Side-chain changes in a nanobody against a bacterial tRNA-specific adenosine deaminase

The target, a bacterial tRNA-specific adenosine deaminase, has this sequence: MPPDDEKFMNEALLEAQKAAQIGEIPIGCVIVKDGEIIGRGHNLRESTNDPTAHAEIVAMREARKKISNWRLEGCEVYITLEPCPMCAAALIMAGVKRIVFGAPNRELGACGTVWDFPNDPGFDNHPLVKSGVLRERCEKILVDFMKSLRQQ

The binder, a 124-residue nanobody, starts from this sequence: QVQLVESGGGLVQAGGSLRLSCAASRRFFDDLGMAWFRQAPGKEREFVAKIRGYTGRKTYGDSVKGRFTISRDKGKNTVYLQMDSLKPEDTAVYYCAAVFFFLGDFDDDDADYWGQGTQVTVSS

Folding the sequences together gives this model.
């Protein structure tokens, strides 16, 4: 189980690359159950004019269709950038078992950086959190995207 | 692409006021933390004020607290610096700066994007 964390974060990074290719901030997510990816997503906020179209929400919507269940119990979620409060709450409410992220989100990080929703006693589900998986690569794809926006 | 253009600088007497504007590109404006820095001749660049991207939380340098106010208008993709009770020591080139909030928070007084600067001169 833990030895596969880099494998699945690499898959989330492939999703992030798809976002970059279409001019979205390159954030990617995969949702895993029983060692299999059941949902994939990347940031689509600009492309869909949808403020909720974060990588995590897109991945959750795909996973739900595949298992025909709005609950994601037993699932592990891999995200290249630490979830914001919206996404963290959505994952917790869906019942996910574990949240793994690459890079910290310095302004909106809700899984330990600014807030810590997974450990907040106000929720009755407390997924395990692992941070920093392939952090440098998760940061690099964001930095490279930022540099591309400097060019005219 | 992200571009920043400052305006509103000029000459003003001590005790007076000025309002600086920083027009930013519409694309990704909501993802940018924005800040003002200043540099007087012979001095290091000094942090003046910042406003965080999504939350809008504001932070000020100690030398300007209570006199300067940072604000923004998302509809115009513009950040402002209202400077009141100006002093001769406020004389400097003022720079607008931006970071993507998920990458940094103006660490080491550095930023991902910088404007060209606008001169503010406060006469005694």
């Amino acid at each position: 189980m833990p030895p596969d964390d880099e494998k699945f974060m690499n898959e989330a990074l492939l999703e992030a690359q798809k976002a970059a290719q279409i001019g979205e901030i390159p954030i990617g997510c995969v949702i895993v159950k029983d060692g299999e990816i059941i949902g994939r997503g990347h940031n689509l906020r600009e492309s869909t004019n949808d403020p909720t179209a974060h990588a995590e929400i897109v991945a959750m919507r795909e996973a739900r269709k595949k298992i025909s269940n709005w609950r994601l119990e037993g699932c592990e979620v891999y995200i290249t950038l630490e979830p914001c409060p919206m996404c963290a709450a959505a994952l917790i409410m869906a019942g996910v078992k574990r949240i793994v992220f690459g890079a910290p989100n310095r302004e909106l990080g809700a899984c330990g950086t600014v807030w810590d929703f997974p450990n907040d006693p106000g929720f009755d589900n407390h997924p395990l959190v692992k941070s920093g998986v392939l952090r440098e690569r998760c940061e690099k794809i964001l930095v490279d995207f930022m540099k591309s926006l400097r060019q005219q | 692409q992200v571009q920043l253009v400052e305006s509103g600088g000029g000459l003003v007497q001590a005790g007076g006021s000025l309002r600086l504007s920083c027009a930013a590109s519409r694309r990704f404006f909501d993802d940018l933390g924005m800040a003002w820095f200043r540099q007087a001749p012979g001095k290091e660049r000094e942090f003046v004020a910042k406003i965080r991207g999504y939350t809008g939380r504001k932070t000020y340098g100690d030398s300007v607290k209570g006199r300067f106010t940072i604000s923004r208008d998302k509809g115009k993709n513009t950040v402002y610096l209202q400077m009141d009770s100006l002093k001769p020591e406020d004389t400097a080139v003022y720079y607008c700066a931006a970071v993507f909030f998920f990458l940094g928070d103006f660490d080491d007084d550095d930023a991902d994007y910088w404007g060209q600067g606008t001169q503010v001169t406060v006469s005694s």

The site combines helices and loops. The target's Leu142, Val143, Phe145, Met146 and Leu149 form a hydrophobic helical surface, with Arg150 just beyond it. Loops contribute Gly23, Ile25, Leu81 and the stretch from Asn105 to Leu108, while another helix supplies Arg45 and Glu46. The binder's CDR1 lies against Ile25, CDR2 meets the loop around Glu107, and CDR3 spans that loop and the hydrophobic surface.

All structures and binding effects described here come from computation, and none has been measured in a laboratory. Residues are numbered sequentially along each chain, without an antibody numbering scheme. Each mutant carries one change in the binder and is compared with the parent sequence, meaning the best design up to that point.

F28Y, in CDR1, is predicted to be tolerated. The binder's Phe28 rests against the target's Ile25, Phe145 and Leu149. Tyrosine keeps that packing and adds a hydrogen bond to the backbone of the target's Gly23. The site appears to have room for the hydroxyl, but the added bond brings no clear gain, and the parent keeps phenylalanine.

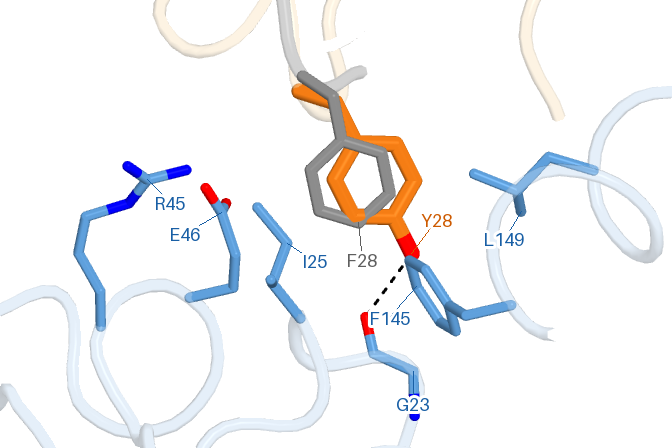
F28Y, with the old side chain in gray, the new one in orange and target residues, including Gly23, Ile25, Phe145 and Leu149, in blue. Only one of the repeated predictions is pictured each time, with dashes for its possible hydrogen bonds; the discussion ignores those that don't recur across predictions.

T55A, in CDR2, leaves predicted affinity about the same. The binder's Thr55 hydrogen bonds to the target's Glu107 through its backbone and side chain, whereas alanine makes no lasting contact. The neighboring Gly53 and Tyr54 also hold that glutamate, which may explain why the loss matters so little. The change is not kept.

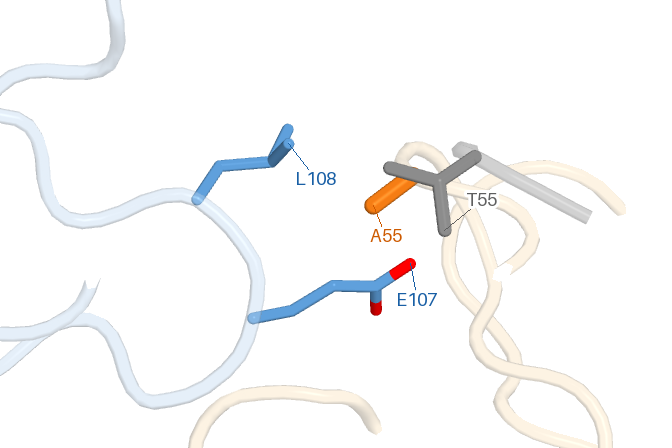
T55A beside the target's Glu107 and Leu108.

With Y54D, also in CDR2, predicted affinity falls. The binder's Tyr54 hydrogen bonds to the target's Arg45, binds Glu107 through its backbone and lies against Leu108. Aspartate retains only the Leu108 contact. It is probably too short to reach Arg45, and it brings negative charge near the target's Glu107. A new salt bridge from the binder's Arg52 to that glutamate does not compensate, so tyrosine stays.

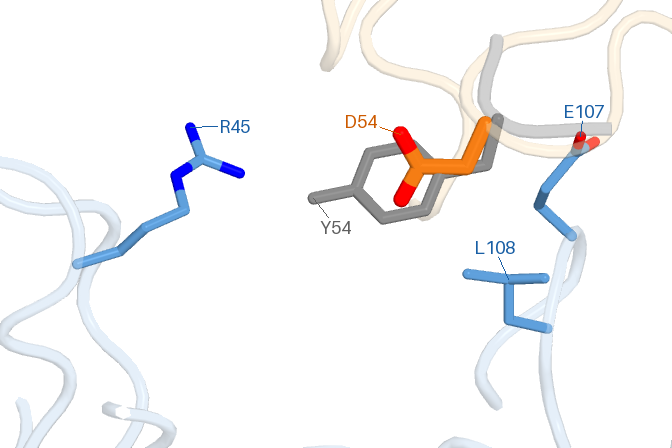
Y54D with the target's Arg45, Glu107 and Leu108.

F28M is predicted to destabilize the complex and is set aside. Where the CDR1 phenylalanine sits firmly on the target's Ile25, Phe145 and Leu149, methionine only grazes Gly23, Ile25 and Phe145. In CDR3, Leu103 also loses the target's Val143, and Asp107 loses its salt bridge to the target's Arg106. A flexible hydrophobic chain seems a poor substitute for a flat, rigid ring here.

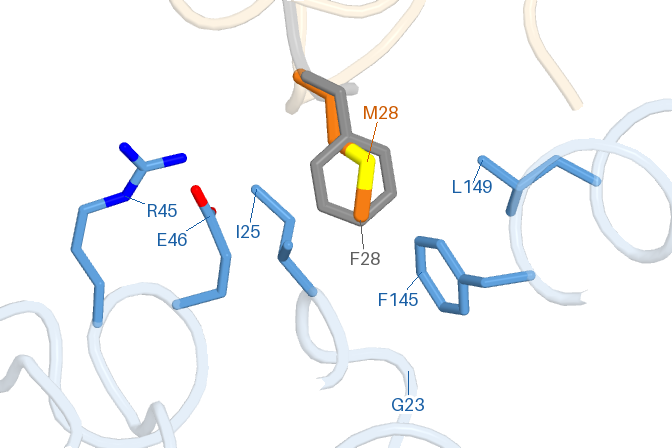
F28M among the target's Gly23, Ile25, Phe145 and Leu149.

G104A, in CDR3, ranks level with the parent sequence. Glycine hardly reaches the target's Arg106, while alanine packs against Arg106 and Glu107. Nearby contacts shift: the binder's Phe101 gains the target's Leu81 and Asn105, but Phe102 leaves Ile25 and Leu81, and Leu103 leaves Leu142. The methyl group appears to trade one set of contacts for another, and glycine is retained.

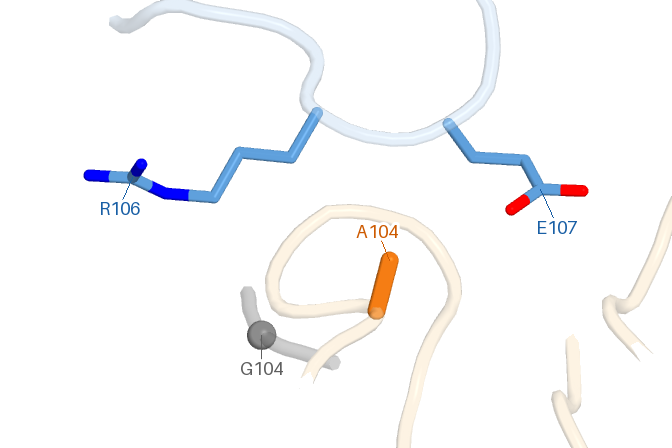
G104A next to the target's Arg106 and Glu107.

R52F, in CDR2, makes little difference to predicted affinity. The binder's Arg52 hydrogen bonds to the backbone of the target's Arg106 and lies along Glu107. Phenylalanine preserves the packing but cannot donate that bond. Neither the bond nor the positive charge seems essential, though the ring offers no advantage and is not adopted.

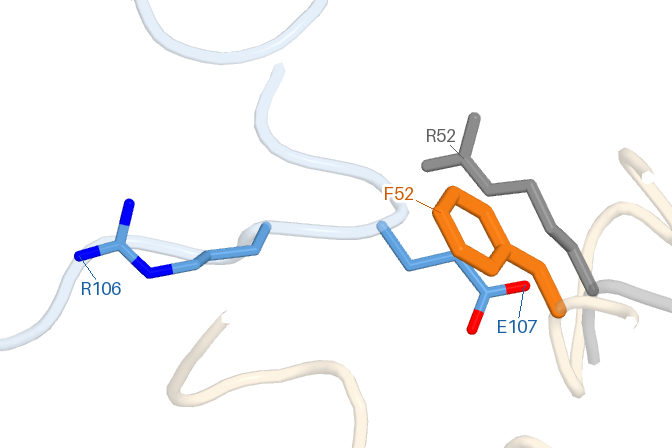
R52F with the target's Arg106 and Glu107.

F28L is predicted to be severely damaging, and the parent is unchanged. Leucine makes no steady contact with the target, giving up the ring's hold on Ile25, Phe145 and Leu149. CDR3 loosens too, as its Phe100 comes away from the target's Leu149 and its Leu103 from Met146. Hydrophobicity alone is evidently insufficient, and the ring may help seat CDR3 as well as CDR1.

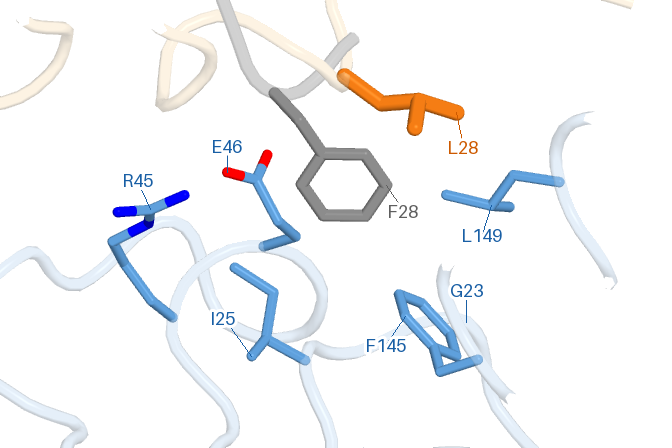
F28L near the target's Ile25, Phe145 and Leu149.

F102V, in CDR3, is predicted to be tolerated. The binder's Phe102 packs against the target's Ile25, Leu81 and Leu142, and the smaller valine reaches only Leu81. Elsewhere, the binder's Phe28 gains contact with the target's Glu46 and Arg52 forms a salt bridge with Glu107, which may offset the loss. This ring seems less critical than the one at position 28, but it remains in the parent.

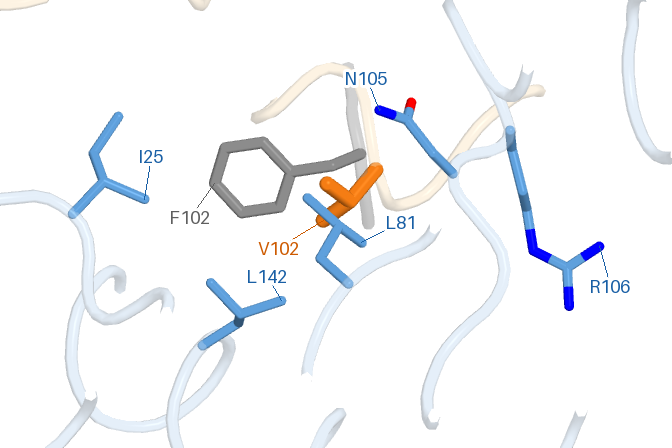
F102V with the target's Ile25, Leu81 and Leu142.

D107S, in CDR3, has no clear effect on predicted affinity and is not carried forward. The binder's Asp107 forms a salt bridge with the target's Arg106, while serine has no persistent contact. Charge pairs exposed to water often contribute little, because water solvates the separated charges well. That may be so here, although the binder's Arg52 also gains a salt bridge to the target's Glu107.

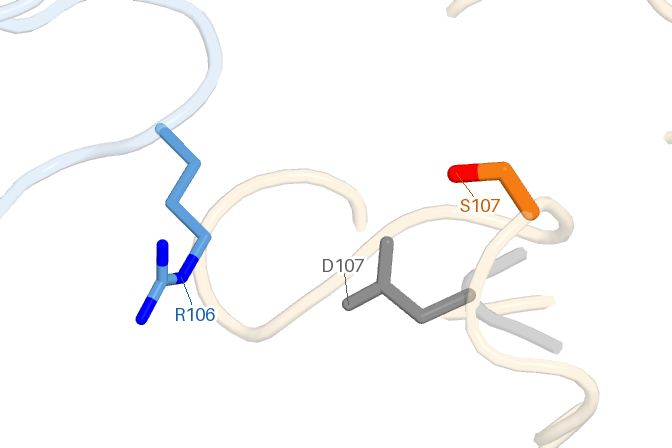
D107S and the target's Arg106.

F101W, in CDR3, ranks about the same as the parent sequence. Phenylalanine lies against the target's Glu107 and Leu108, and tryptophan against Asn105 and Glu107. The larger ring moves the contact along the loop without an apparent benefit, so it is not taken up.

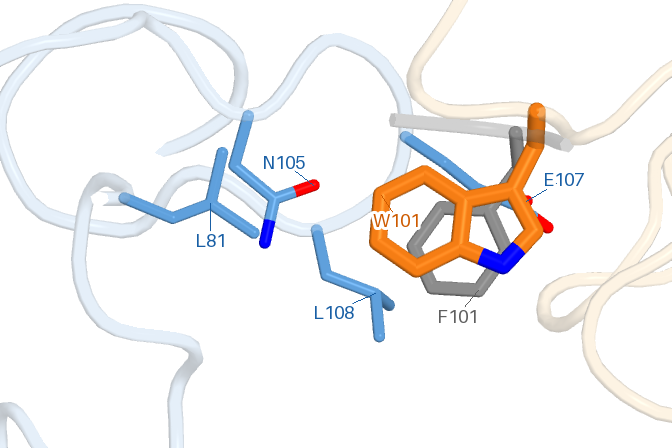
F101W beside the target's Asn105, Glu107 and Leu108.

With F28V, predicted affinity falls sharply, and the change is rejected. The short, branched valine holds none of the CDR1 ring's contacts with the target's Ile25, Phe145 and Leu149. The binder's Phe100 again loses Leu149, and Leu103 loses Leu142 and Met146. As with leucine, the effect spreads to CDR3, supporting the idea that the ring anchors the wider interface.

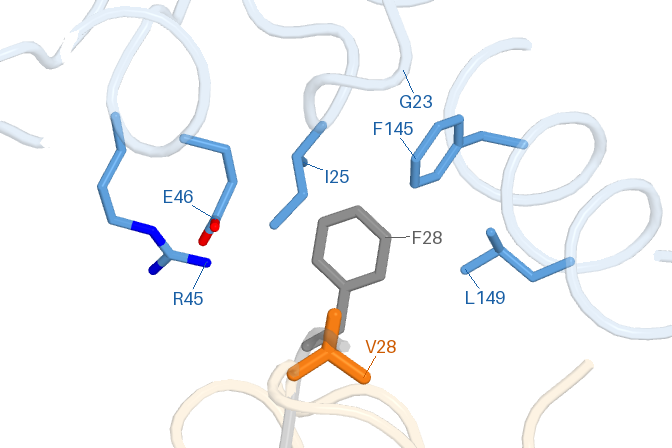
F28V near the target's Ile25, Phe145 and Leu149.

D107E is predicted to be neutral. Glutamate at this CDR3 position forms the same salt bridge with the target's Arg106 as aspartate does. Together with the serine mutant, this suggests that the position is indifferent to length and even to charge. The parent keeps aspartate.

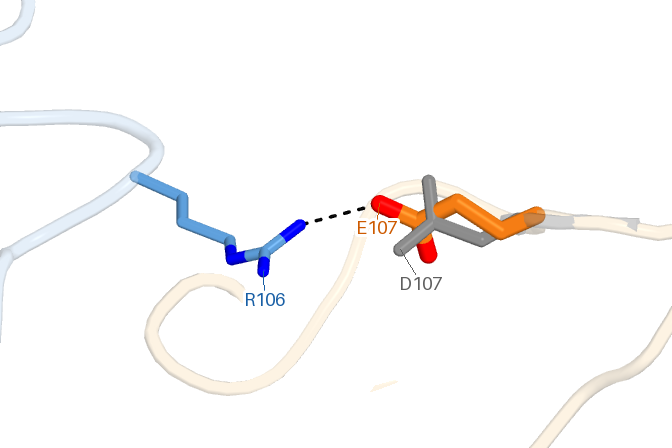
D107E and the target's Arg106.

For F102M, predicted affinity is essentially unchanged. Methionine keeps the CDR3 ring's contacts with the target's Ile25 and Leu81, loses Leu142, and gains a backbone-to-backbone hydrogen bond with Arg106. This patch seems to accept hydrophobic side chains of several shapes. With no gain, phenylalanine stays.

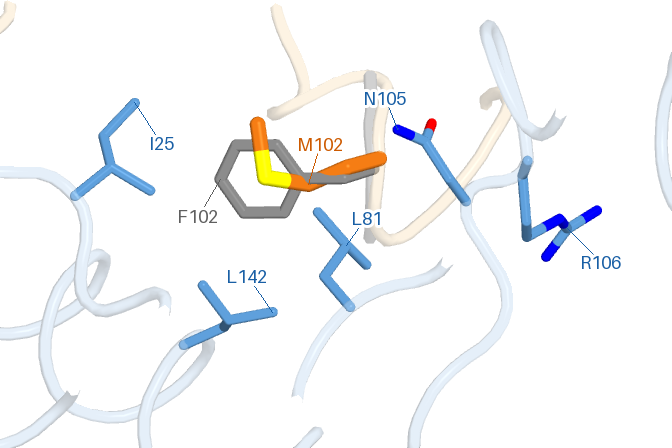
F102M with the target's Ile25, Leu81, Arg106 and Leu142.

L103V, in CDR3, is predicted to be tolerated. The binder's Leu103 covers the target's Leu142, Val143 and Met146, and valine keeps all but Met146. The binder's Tyr113, Asp112 and Phe100 also touch that methionine in the parent, which may make the extra reach dispensable. The change is not kept.

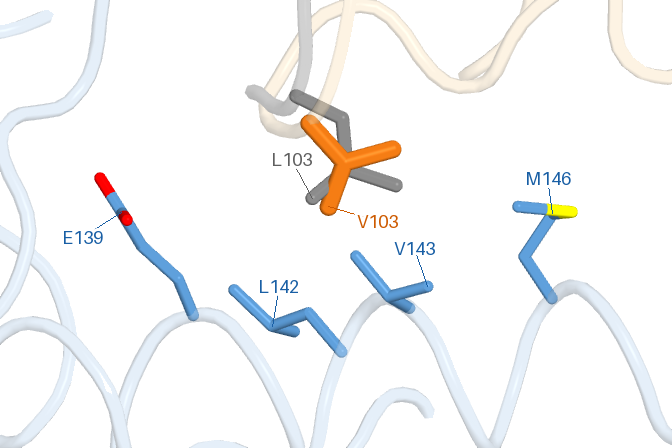
L103V against the target's Leu142, Val143 and Met146.

F28D is predicted to destabilize the complex greatly and is discarded. Aspartate abandons the target's Ile25, Phe145 and Leu149 and only brushes Arg45 and Glu46, while the binder's Leu103 loses Leu142 and Val143. A charge suits this hydrophobic patch poorly. However, uncharged leucine and valine also rank far worse, so the missing ring may be explanation enough.

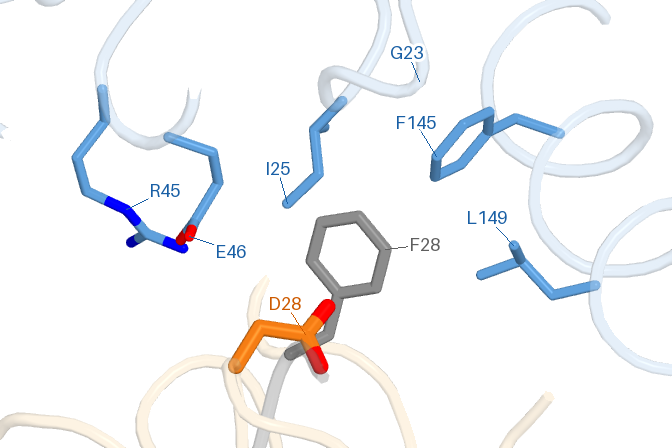
F28D with the target's Ile25, Arg45, Glu46, Phe145 and Leu149.

L103Q ranks alongside the parent sequence and does not replace it. The polar glutamine gives up leucine's packing on the target's Leu142, Val143 and Met146, making only glancing contact with Arg106 and Val143. The binder's Phe101 gains the target's Leu81 and Asn105, but the contacts do not fully explain why the loss is tolerated. A position can look well packed and still contribute little.

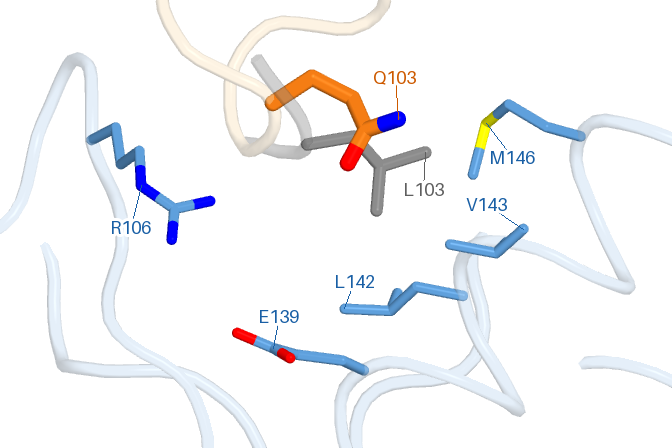
L103Q near the target's Arg106, Leu142, Val143 and Met146.

D112E, in CDR3, is predicted to be advantageous. The binder's Asp112 packs against the target's Met146 and hydrogen bonds through its backbone to Arg150. Glutamate keeps these contacts and adds a salt bridge with Arg150, probably because the extra methylene lets its carboxylate reach. The binder's Phe28, Phe100 and Phe102 also gain packing on the target's Glu46, Ile25 and Asn105, respectively, while the bridge from Asp107 to the target's Arg106 drops out. This mutant becomes the parent sequence.

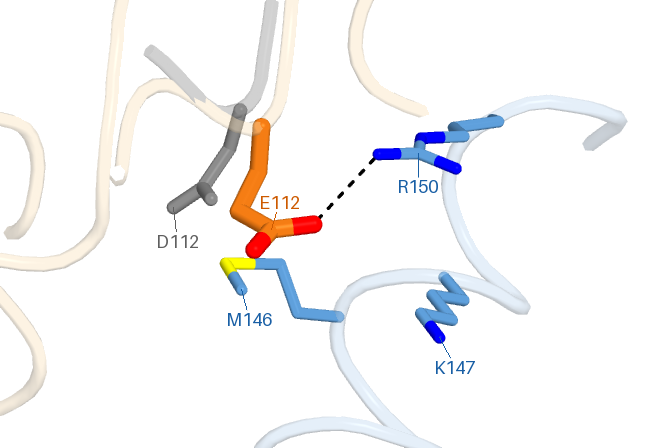
D112E with the target's Met146, Lys147 and Arg150.

With F101G, made on the parent carrying D112E, predicted affinity rises. The CDR3 ring's packing on the target's Glu107 and Leu108 gives way to a backbone-to-backbone hydrogen bond with Glu107. Glycine's small size and flexibility may let the main chain approach the target loop more closely, which neither phenylalanine nor tryptophan would allow as easily. In CDR2, Arg52 regains its bond to the backbone of the target's Arg106 and Tyr54 packs on Glu107, although Thr55 loses some of its hold on that glutamate. The change is kept.

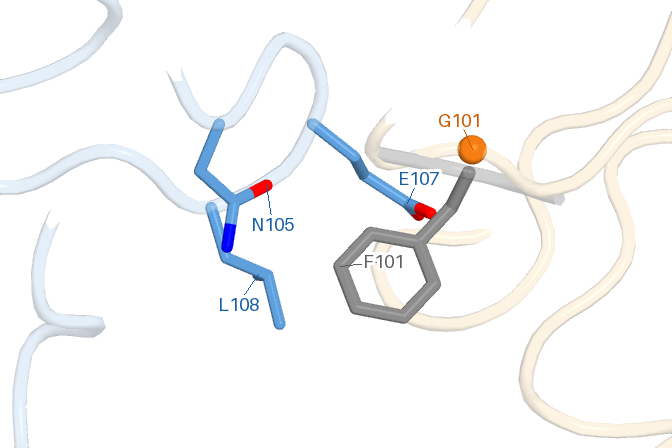
F101G beside the target's Asn105, Glu107 and Leu108.

The best design overall combines D112E and F101G. It ranks far better than the starting nanobody, and its interface is predicted with confidence.

Its sequence is: QVQLVESGGGLVQAGGSLRLSCAASRRFFDDLGMAWFRQAPGKEREFVAKIRGYTGRKTYGDSVKGRFTISRDKGKNTVYLQMDSLKPEDTAVYYCAAVFGFLGDFDDDDAEYWGQGTQVTVSS

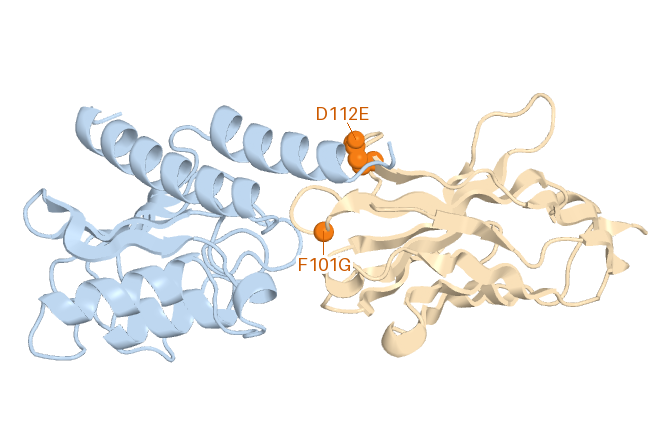
The whole final complex, with the target in pale blue, the binder in pale orange and the side chains that differ from the start as orange spheres.

Above all, the predictions favor an aromatic ring at binder position 28, against the target's Ile25, Phe145 and Leu149. Phenylalanine and tyrosine both serve. Methionine is worse, and leucine, valine and aspartate are far worse. At binder position 54 they favor tyrosine over aspartate, probably because it spans the target's Arg45 and Leu108 without adding negative charge near Glu107.

In CDR3, they favor glycine at 101, which pairs with the backbone of the target's Glu107, and glutamate at 112, which reaches the target's Arg150. The binder's Phe100 and Tyr113 cover the target's Met146 and Leu149, and its Asp31 pairs with Arg45, but these positions are untested. Binder positions 52, 55, 102, 103, 104 and 107 accept the changes tried, one at a time, with little predicted effect.

The predictions therefore favor keeping the rings at binder positions 28 and 54, avoiding aspartate at either, and avoiding bulk at 101, so that the binder's main chain can lie close against the target's Glu107 loop.